The target is a DUF4406 domain-containing protein from the Brucella/Ochrobactrum group, possibly a single domain of it: MTGCPPVRAGERGKTIYLSGPMTGLPEYNYPAFHRVARELRAGGHYVYNPAEFLFDGPMDAYPIRDAMAAHCAFLCQCADTIVLLSGWKASKGAGIELSLAHYLGLHVVEWRGAE

The starting design is a minibinder of 94 residues: NSKKMSKKDIKELKKLIKEIKKGVKELAKDEEVEVDEDGILNALDAIKDAMEGGKAPELSDEEIILMQKAYKVLKKVGEKALEAVAKLLKKLLQ

Backbone model:
Amino acid sequence: MTGCPPVRAGERGKTIYLSGPMTGLPEYNYPAFHRVARELRAGGHYVYNPAEFLFDGPMDAYPIRDAMAAHCAFLCQCADTIVLLSGWKASKGAGIELSLAHYLGLHVVEWRGAE
Amino acid sequence: NSKKMSKKDIKELKKLIKEIKKGVKELAKDEEVEVDEDGILNALDAIKDAMEGGKAPELSDEEIILMQKAYKVLKKVGEKALEAVAKLLKKLLQ
């Protein structure tokens, strides 16, 4: 059973995992994630945006195990590309995700547009 | 590749909007909870207006964050509104 998006016929759209820093940034950097996801989707790509992961309760009770399980499942099962937001080098979460992407042979792209 | 929103999708979105409005109005009665009732209701009305005008409904980046902030506290008034926000975001953000 897969929850992966279908292959789009006649298109070269990518299946993208969006990665970048959250902790320590205003609004957990969610505006940057949402803006880049919107731009990538407008370009015809399917985007997994971890900032869209929903949970009830405050951010200091963020359900890291549930979130990482969902994120890693998408990386392993569906993604062909990881897109890295600025500041990713200082992010432990982005570093872990990039290491997994390297192991899986995903295309690696650093986002150079507006955030 | 874009597809028109089906009549089934429009009907479902209207139902979700109704549930979210009910939950947010109830949540706003709780003085210990901080929720941007007006911002959320305005966003939901804009979605409804877009659908009635034959346009694709959208949420701005700020409206997405308002919905996410509401999601964090909506369980206090019931699971229906909570689930409705999750479904609304899932339908509109891809």

The site on the target combines helical residues, including Y30, P31, H34, R35, R38, R41 and E52, with a strand at Y46 and V47 and a loop running through L54, F55, D56 and G57. The binder meets it with helix 3, helix 4 and nearby loop residues. Nothing here has been measured: all structures and effects on binding are a model's predictions. Each variant makes one change to the binder and is compared with the running best, initially the starting design.

After I65N, predicted binding of the target deteriorates sharply. In the starting design, I65 on helix 3 rests against the rings of the target's P31 and H34. Asparagine replaces its branched hydrocarbon with a polar amide, and the model can no longer place the binder reliably. A likely reason is that the amide is costly to remove from water and offers the rings little nonpolar surface in return.

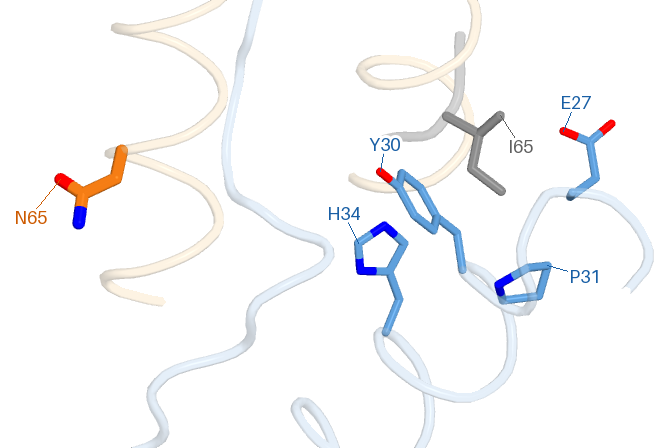
I65N is laid onto the earlier design's pose near target residues Y30, P31 and H34, with the old side chain gray, the new one orange and the target's residues blue. Dashes in these pictures mark polar contacts in a single prediction; some don't hold up in repeat predictions, and the text doesn't count them.

The change D61K is predicted to be strongly affinity-reducing. D61, also on helix 3, lies against the target's H34 and R35 and forms a salt bridge with its R38. Lysine reverses the charge beside these arginines, plausibly turning attraction into repulsion. The variant has no dependable bound structure, so this explanation rests on the contacts the aspartate makes.

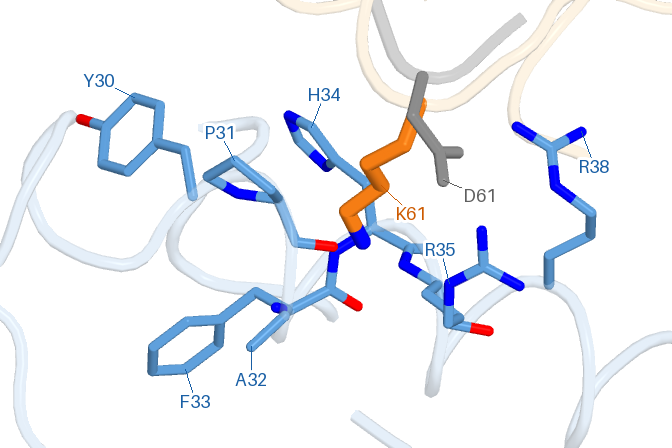
D61K is laid onto the earlier design's pose beside target residues H34, R35 and R38.

With K72Y, the binder's modelled hold on the target is looser. K72 on helix 3 makes a hydrogen bond from its backbone to the backbone of the target's loop residue G57. Tyrosine could in principle make the same bond, yet the variant's placement is uncertain. A rigid ring may be harder to fit beside the loop than a flexible chain, but the contacts do not settle the matter.

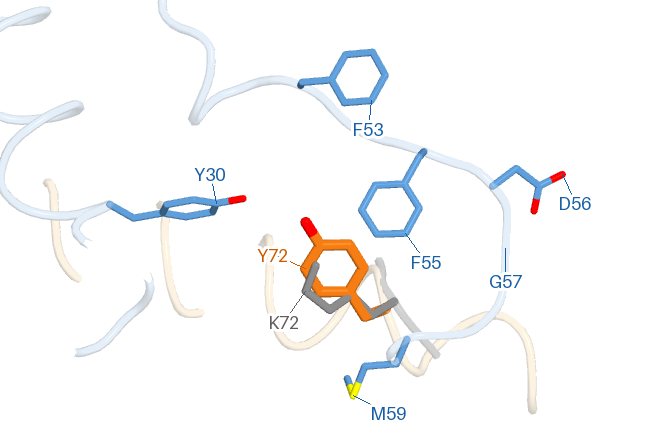
K72Y is shown with target residues F55, D56, G57 and M59.

As a variant of the running best, I65M is expected to be a much weaker binder. Methionine keeps the position nonpolar, but the isoleucine's fit against the target's P31 and H34 gives way to a complex the model cannot resolve with confidence. Taken with I65N, this suggests that hydrophobicity alone is insufficient and that the compact, branched shape of isoleucine matters.

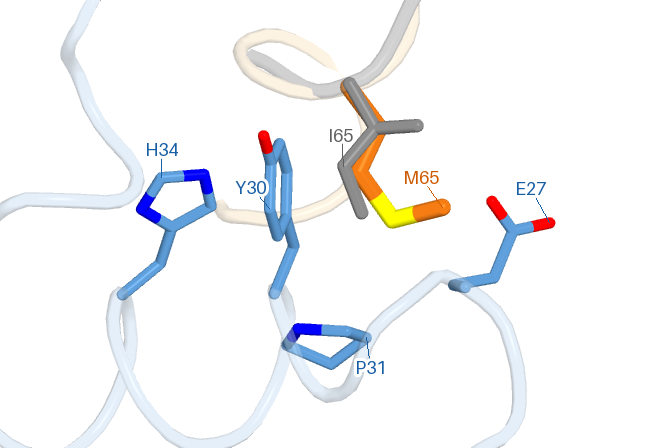
I65M is laid onto the earlier design's pose next to target residues Y30, P31 and H34.

D61L is, by prediction, a far worse binder. Leucine is close to aspartate in size and shape but cannot form the salt bridge with the target's R38, and no trustworthy arrangement of the two chains emerges. Since both a neutral and a positive replacement fare badly, the simplest inference is that this position needs its negative charge. The starting design remains the running best.

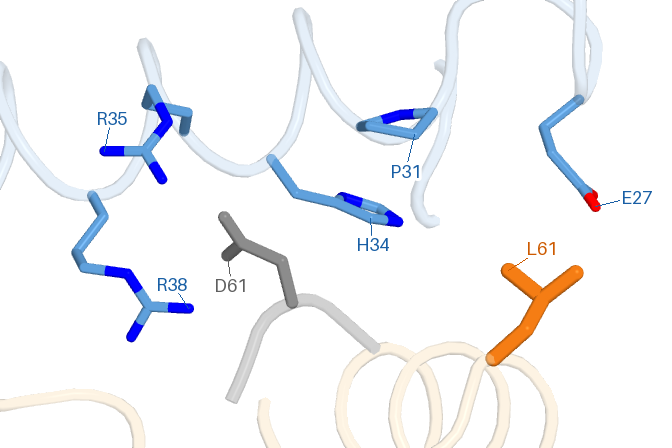
D61L is laid onto the earlier design's pose among target residues H34, R35 and R38.

The L82K variant is computed to be a much stronger binder than the running best. L82 on helix 4 has no lasting contact with the target, whereas lysine reaches the target's loop and forms a salt bridge with D56. Elsewhere, the binder's Q68 gains a contact with the target's L54. A long, positive side chain suits an acidic partner, and the new pairing probably helps secure helix 4 to the loop. L82K is carried forward.

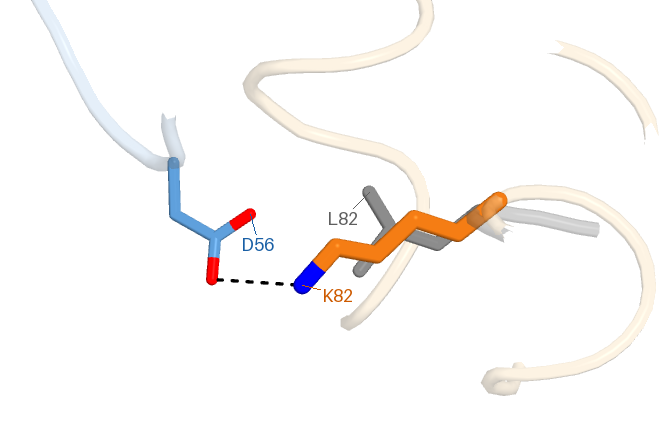
L82K is shown with target residue D56.

Modelled binding deteriorates greatly after L93F. L93, at the end of helix 4, leans on the target's E52 while its backbone hydrogen-bonds to the target's R41. Phenylalanine still touches E52, but the backbone bond disappears, as does the bond from the neighboring binder residue Q94 to R41. The larger ring may shift the end of the chain, which would explain how a swap between nonpolar residues costs polar contacts.

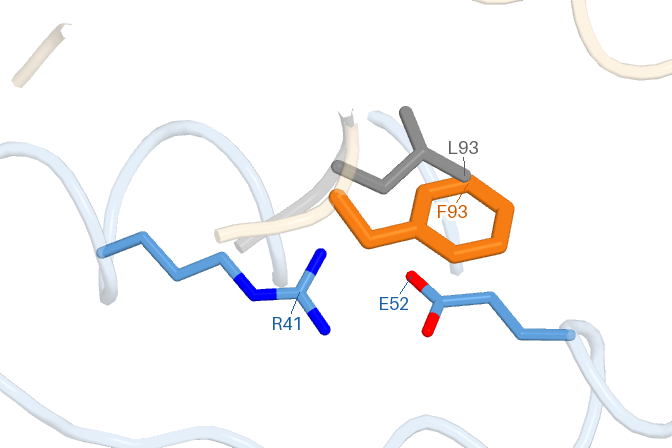
L93F is shown with target residues R41 and E52.

Q94W is predicted to reduce affinity by a wide margin. Q94, the binder's terminal residue, lies along the target's R41 and Y46 and hydrogen-bonds to R41 and to the backbone of V47. Tryptophan retains only the contact with Y46. A glutamine amide can both donate and accept hydrogen bonds, and a broad aromatic surface appears to be a poor trade for that ability here.

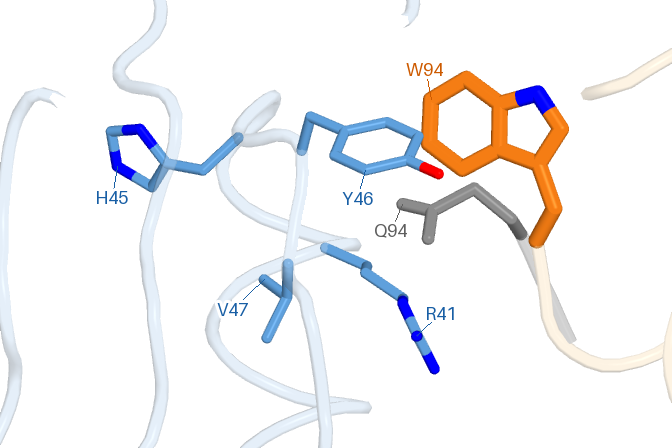
Q94W is shown with target residues R41, H45, Y46 and V47.

The change I64K leaves the binder's computed grip far looser. I64 on helix 3 sits against the target's H34, a residue also contacted by the binder's D61, I65 and Q68. With lysine, the model finds no convincing way to seat the binder. The likely difficulty is that a charged, flexible side chain enters a closely surrounded spot where isoleucine supplies nonpolar cover.

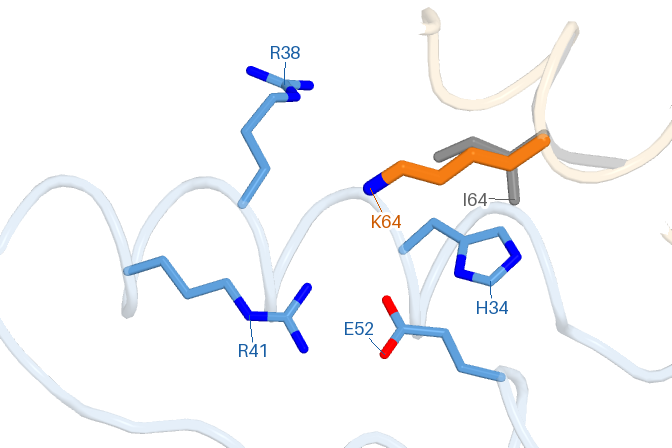
I64K is shown with target residues H34, R38, R41 and E52.

Made again, now on the running best that carries L82K, D61K gives a much weaker predicted binder. In this background D61 forms salt bridges with both R35 and R38 of the target, and the lysine variant again lacks a reliable placement. The added salt bridge on helix 4 apparently cannot compensate for a charge mismatch at this part of the site.

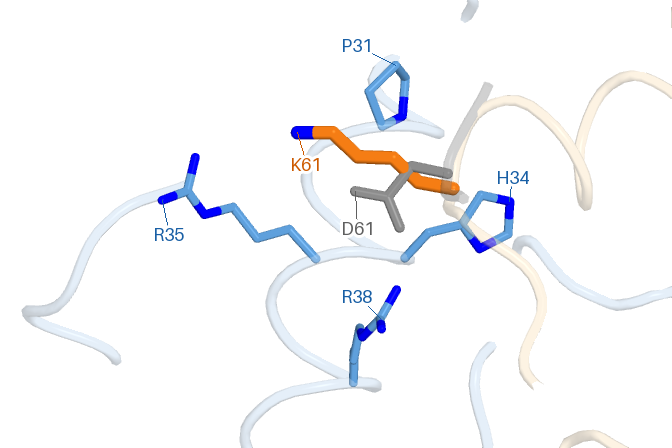
D61K is shown with target residues P31, H34, R35 and R38.

K72R is, by prediction, a far better binder. In the running best, K72 lies against the target's F55 and G57 and has its backbone bond to G57. Arginine preserves all of this and also reaches the target's M59. The charge is unchanged, so the gain probably comes from the longer side chain and its flat guanidinium group covering more of the loop. K72R joins L82K in the running best.

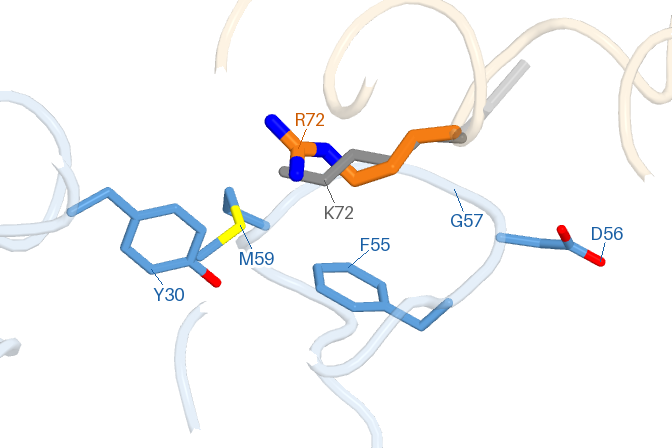
K72R is shown with target residues F55, G57 and M59.

The R72S variant is expected to bind much more weakly than the running best. Serine keeps the backbone bond to the target's G57 but gives up the packing against F55, G57 and M59. The salt bridge between the binder's K69 and the target's E27 also goes. The backbone bond thus seems insufficient without a side chain long enough to lie across the loop.

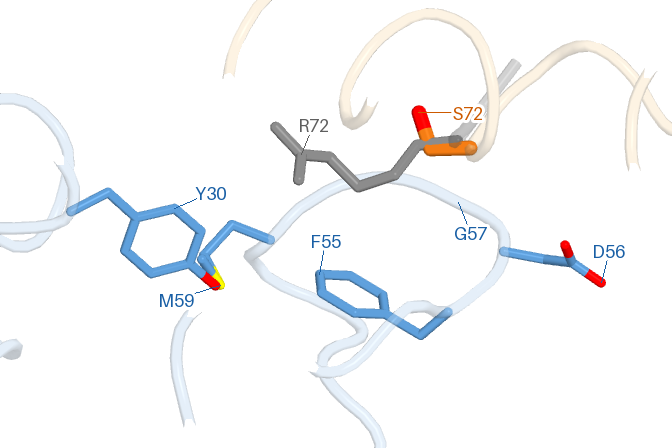
R72S is shown with target residues F55, G57 and M59.

After R72E, computed binding falls steeply. Glutamate holds on to the backbone bond and the contacts with the target's F55 and G57, but not the one with M59. The binder's K75 picks up a salt bridge with the target's D56, while K69 loses its bridge to the target's E27. Shorter reach may be responsible, perhaps together with a negative charge near the acidic D56. Gaining a salt bridge somewhere does not guarantee a better interface overall.

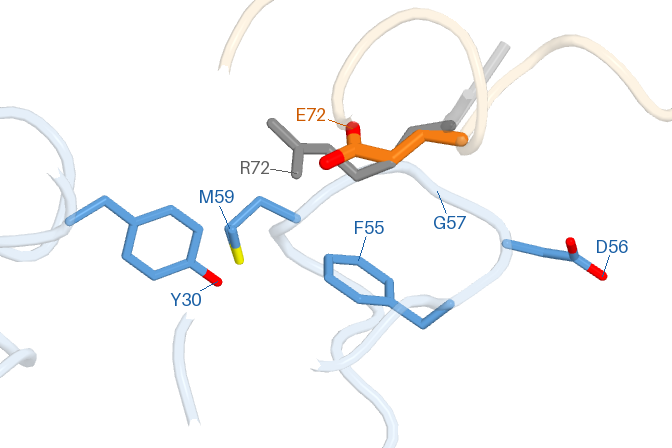
R72E is shown with target residues F55, D56, G57 and M59.

The prediction for R72I is a large reduction in affinity. Isoleucine only grazes the target's F55, G57 and P58, and the backbone bond to G57 is no longer seen. Its bulk is concentrated near the main chain, which may keep the loop from approaching while leaving M59 out of reach. The shape that suits position 65 appears ill matched to position 72.

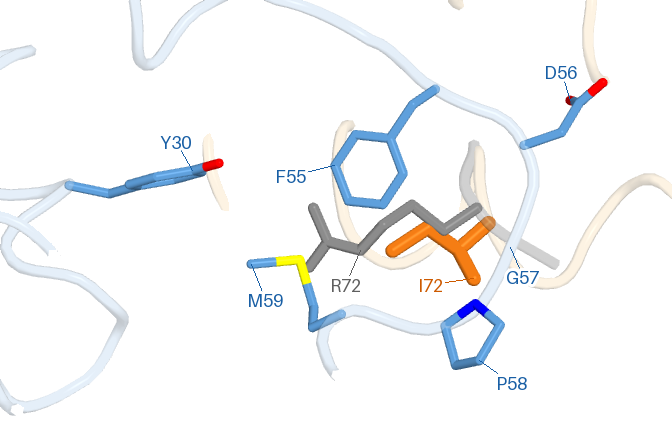
R72I is shown with target residues F55, G57, P58 and M59.

With Q68V, the binder's predicted hold on the target is much looser. Q68 on helix 3 nestles against the target's Y30 and L54 and hydrogen-bonds to its H34 and the backbone of its A51. Valine, shorter and without a polar group, keeps only the L54 contact. The effects spread along the helix: the binder's D61, I65 and K69 lose contacts with the target's R35, Y30 and E27, respectively. New salt bridges, from the binder's E58 to the target's R38 and from K75 to the target's D56, do not make up the difference. The glutamine's hydrogen bonds probably help set the position of helix 3.

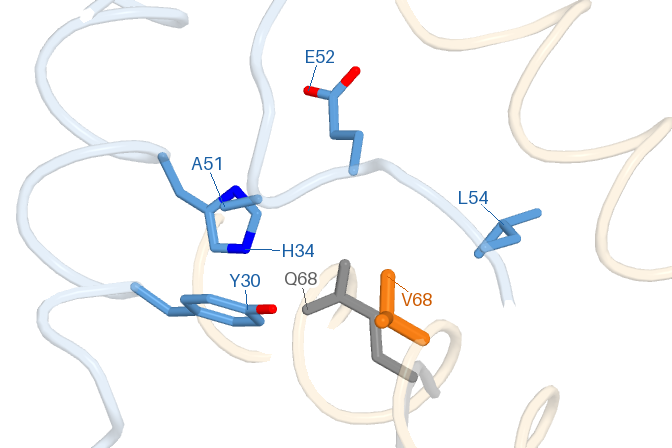
Q68V is shown with target residues Y30, H34, A51 and L54.

R72A is modelled as a far worse binder. Like serine, alanine retains just the backbone bond to the target's G57, and the bridge from the binder's K69 to the target's E27 is again lost. Alanine is very favorable in helices, so the result points to missing side-chain contact with the loop more than to a weakened helix.

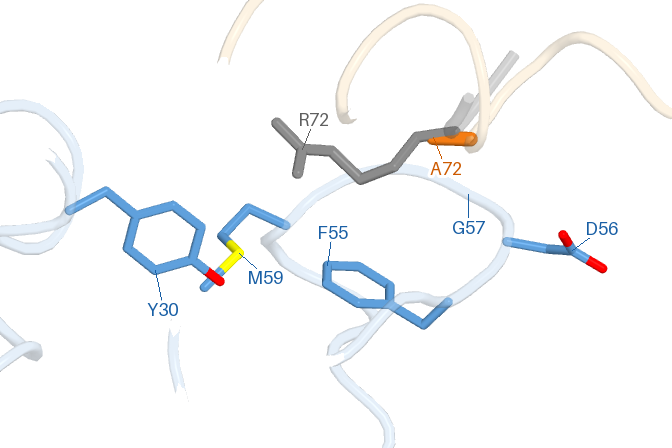
R72A is shown with target residues F55, G57 and M59.

As a variant of the running best, K82R is predicted to bind about equally well. K82 both rests against the target's D56 and forms a salt bridge with it. Arginine keeps the bridge without the packing, and the binder's K75 also pairs with D56. Positive charge seems to be the main requirement here, in contrast to position 72, where the same exchange matters greatly. The running best keeps its lysine.

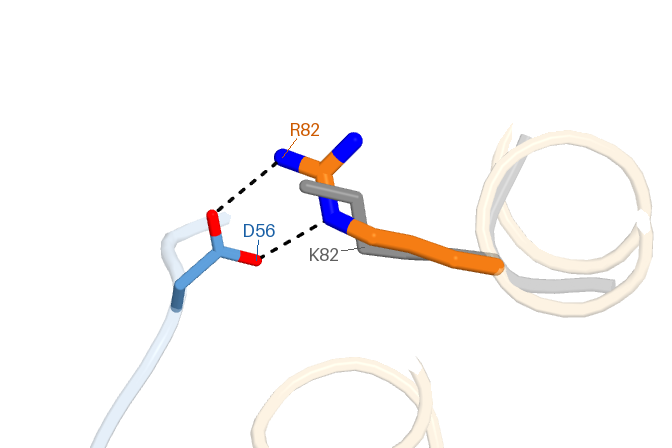
K82R is shown with target residue D56.

The best design overall carries L82K and K72R, has a confidently modelled interface, and is predicted to bind far better than the start: NSKKMSKKDIKELKKLIKEIKKGVKELAKDEEVEVDEDGILNALDAIKDAMEGGKAPELSDEEIILMQKAYRVLKKVGEKAKEAVAKLLKKLLQ

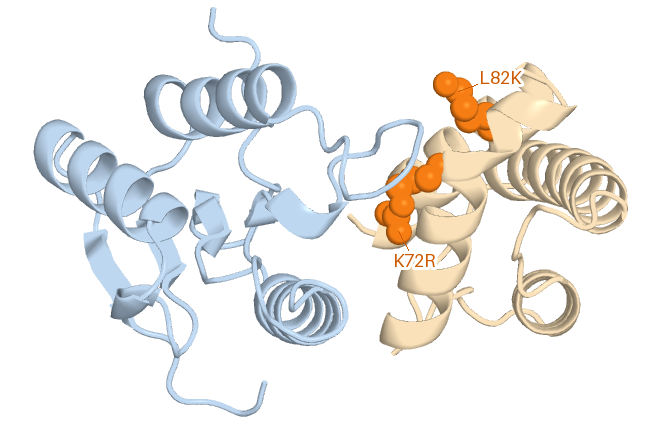
The whole final complex is shown with the target pale blue, the binder pale orange and the side chains changed by K72R and L82K as orange spheres.

Against this target, the predictions favor a binder whose helix 3 matches the helical patch around the target's H34. That means aspartate at position 61 facing the target's R35 and R38, isoleucines at 64 and 65 covering the nearby rings, and glutamine at 68 bonding to the target's H34 and A51. At the target's loop, they favor arginine at binder position 72, long enough to span F55, G57 and M59, and either lysine or arginine at 82 to pair with D56. At the end of the binder, L93 and Q94 maintain hydrogen bonds to the target's R41, with Q94 also bonding to the strand at V47. The binder's K69, Y71 and L89 contact the target too, though no variant tests them directly.

The predictions argue against removing or reversing the charge at 61, putting a charge at 64, or using a polar or more flexible residue at 65. They also disfavor giving up the amide at 68, placing a small, branched, acidic or aromatic residue at 72, and adding bulky rings at 93 or 94, where the extra size comes with a loss of hydrogen bonds.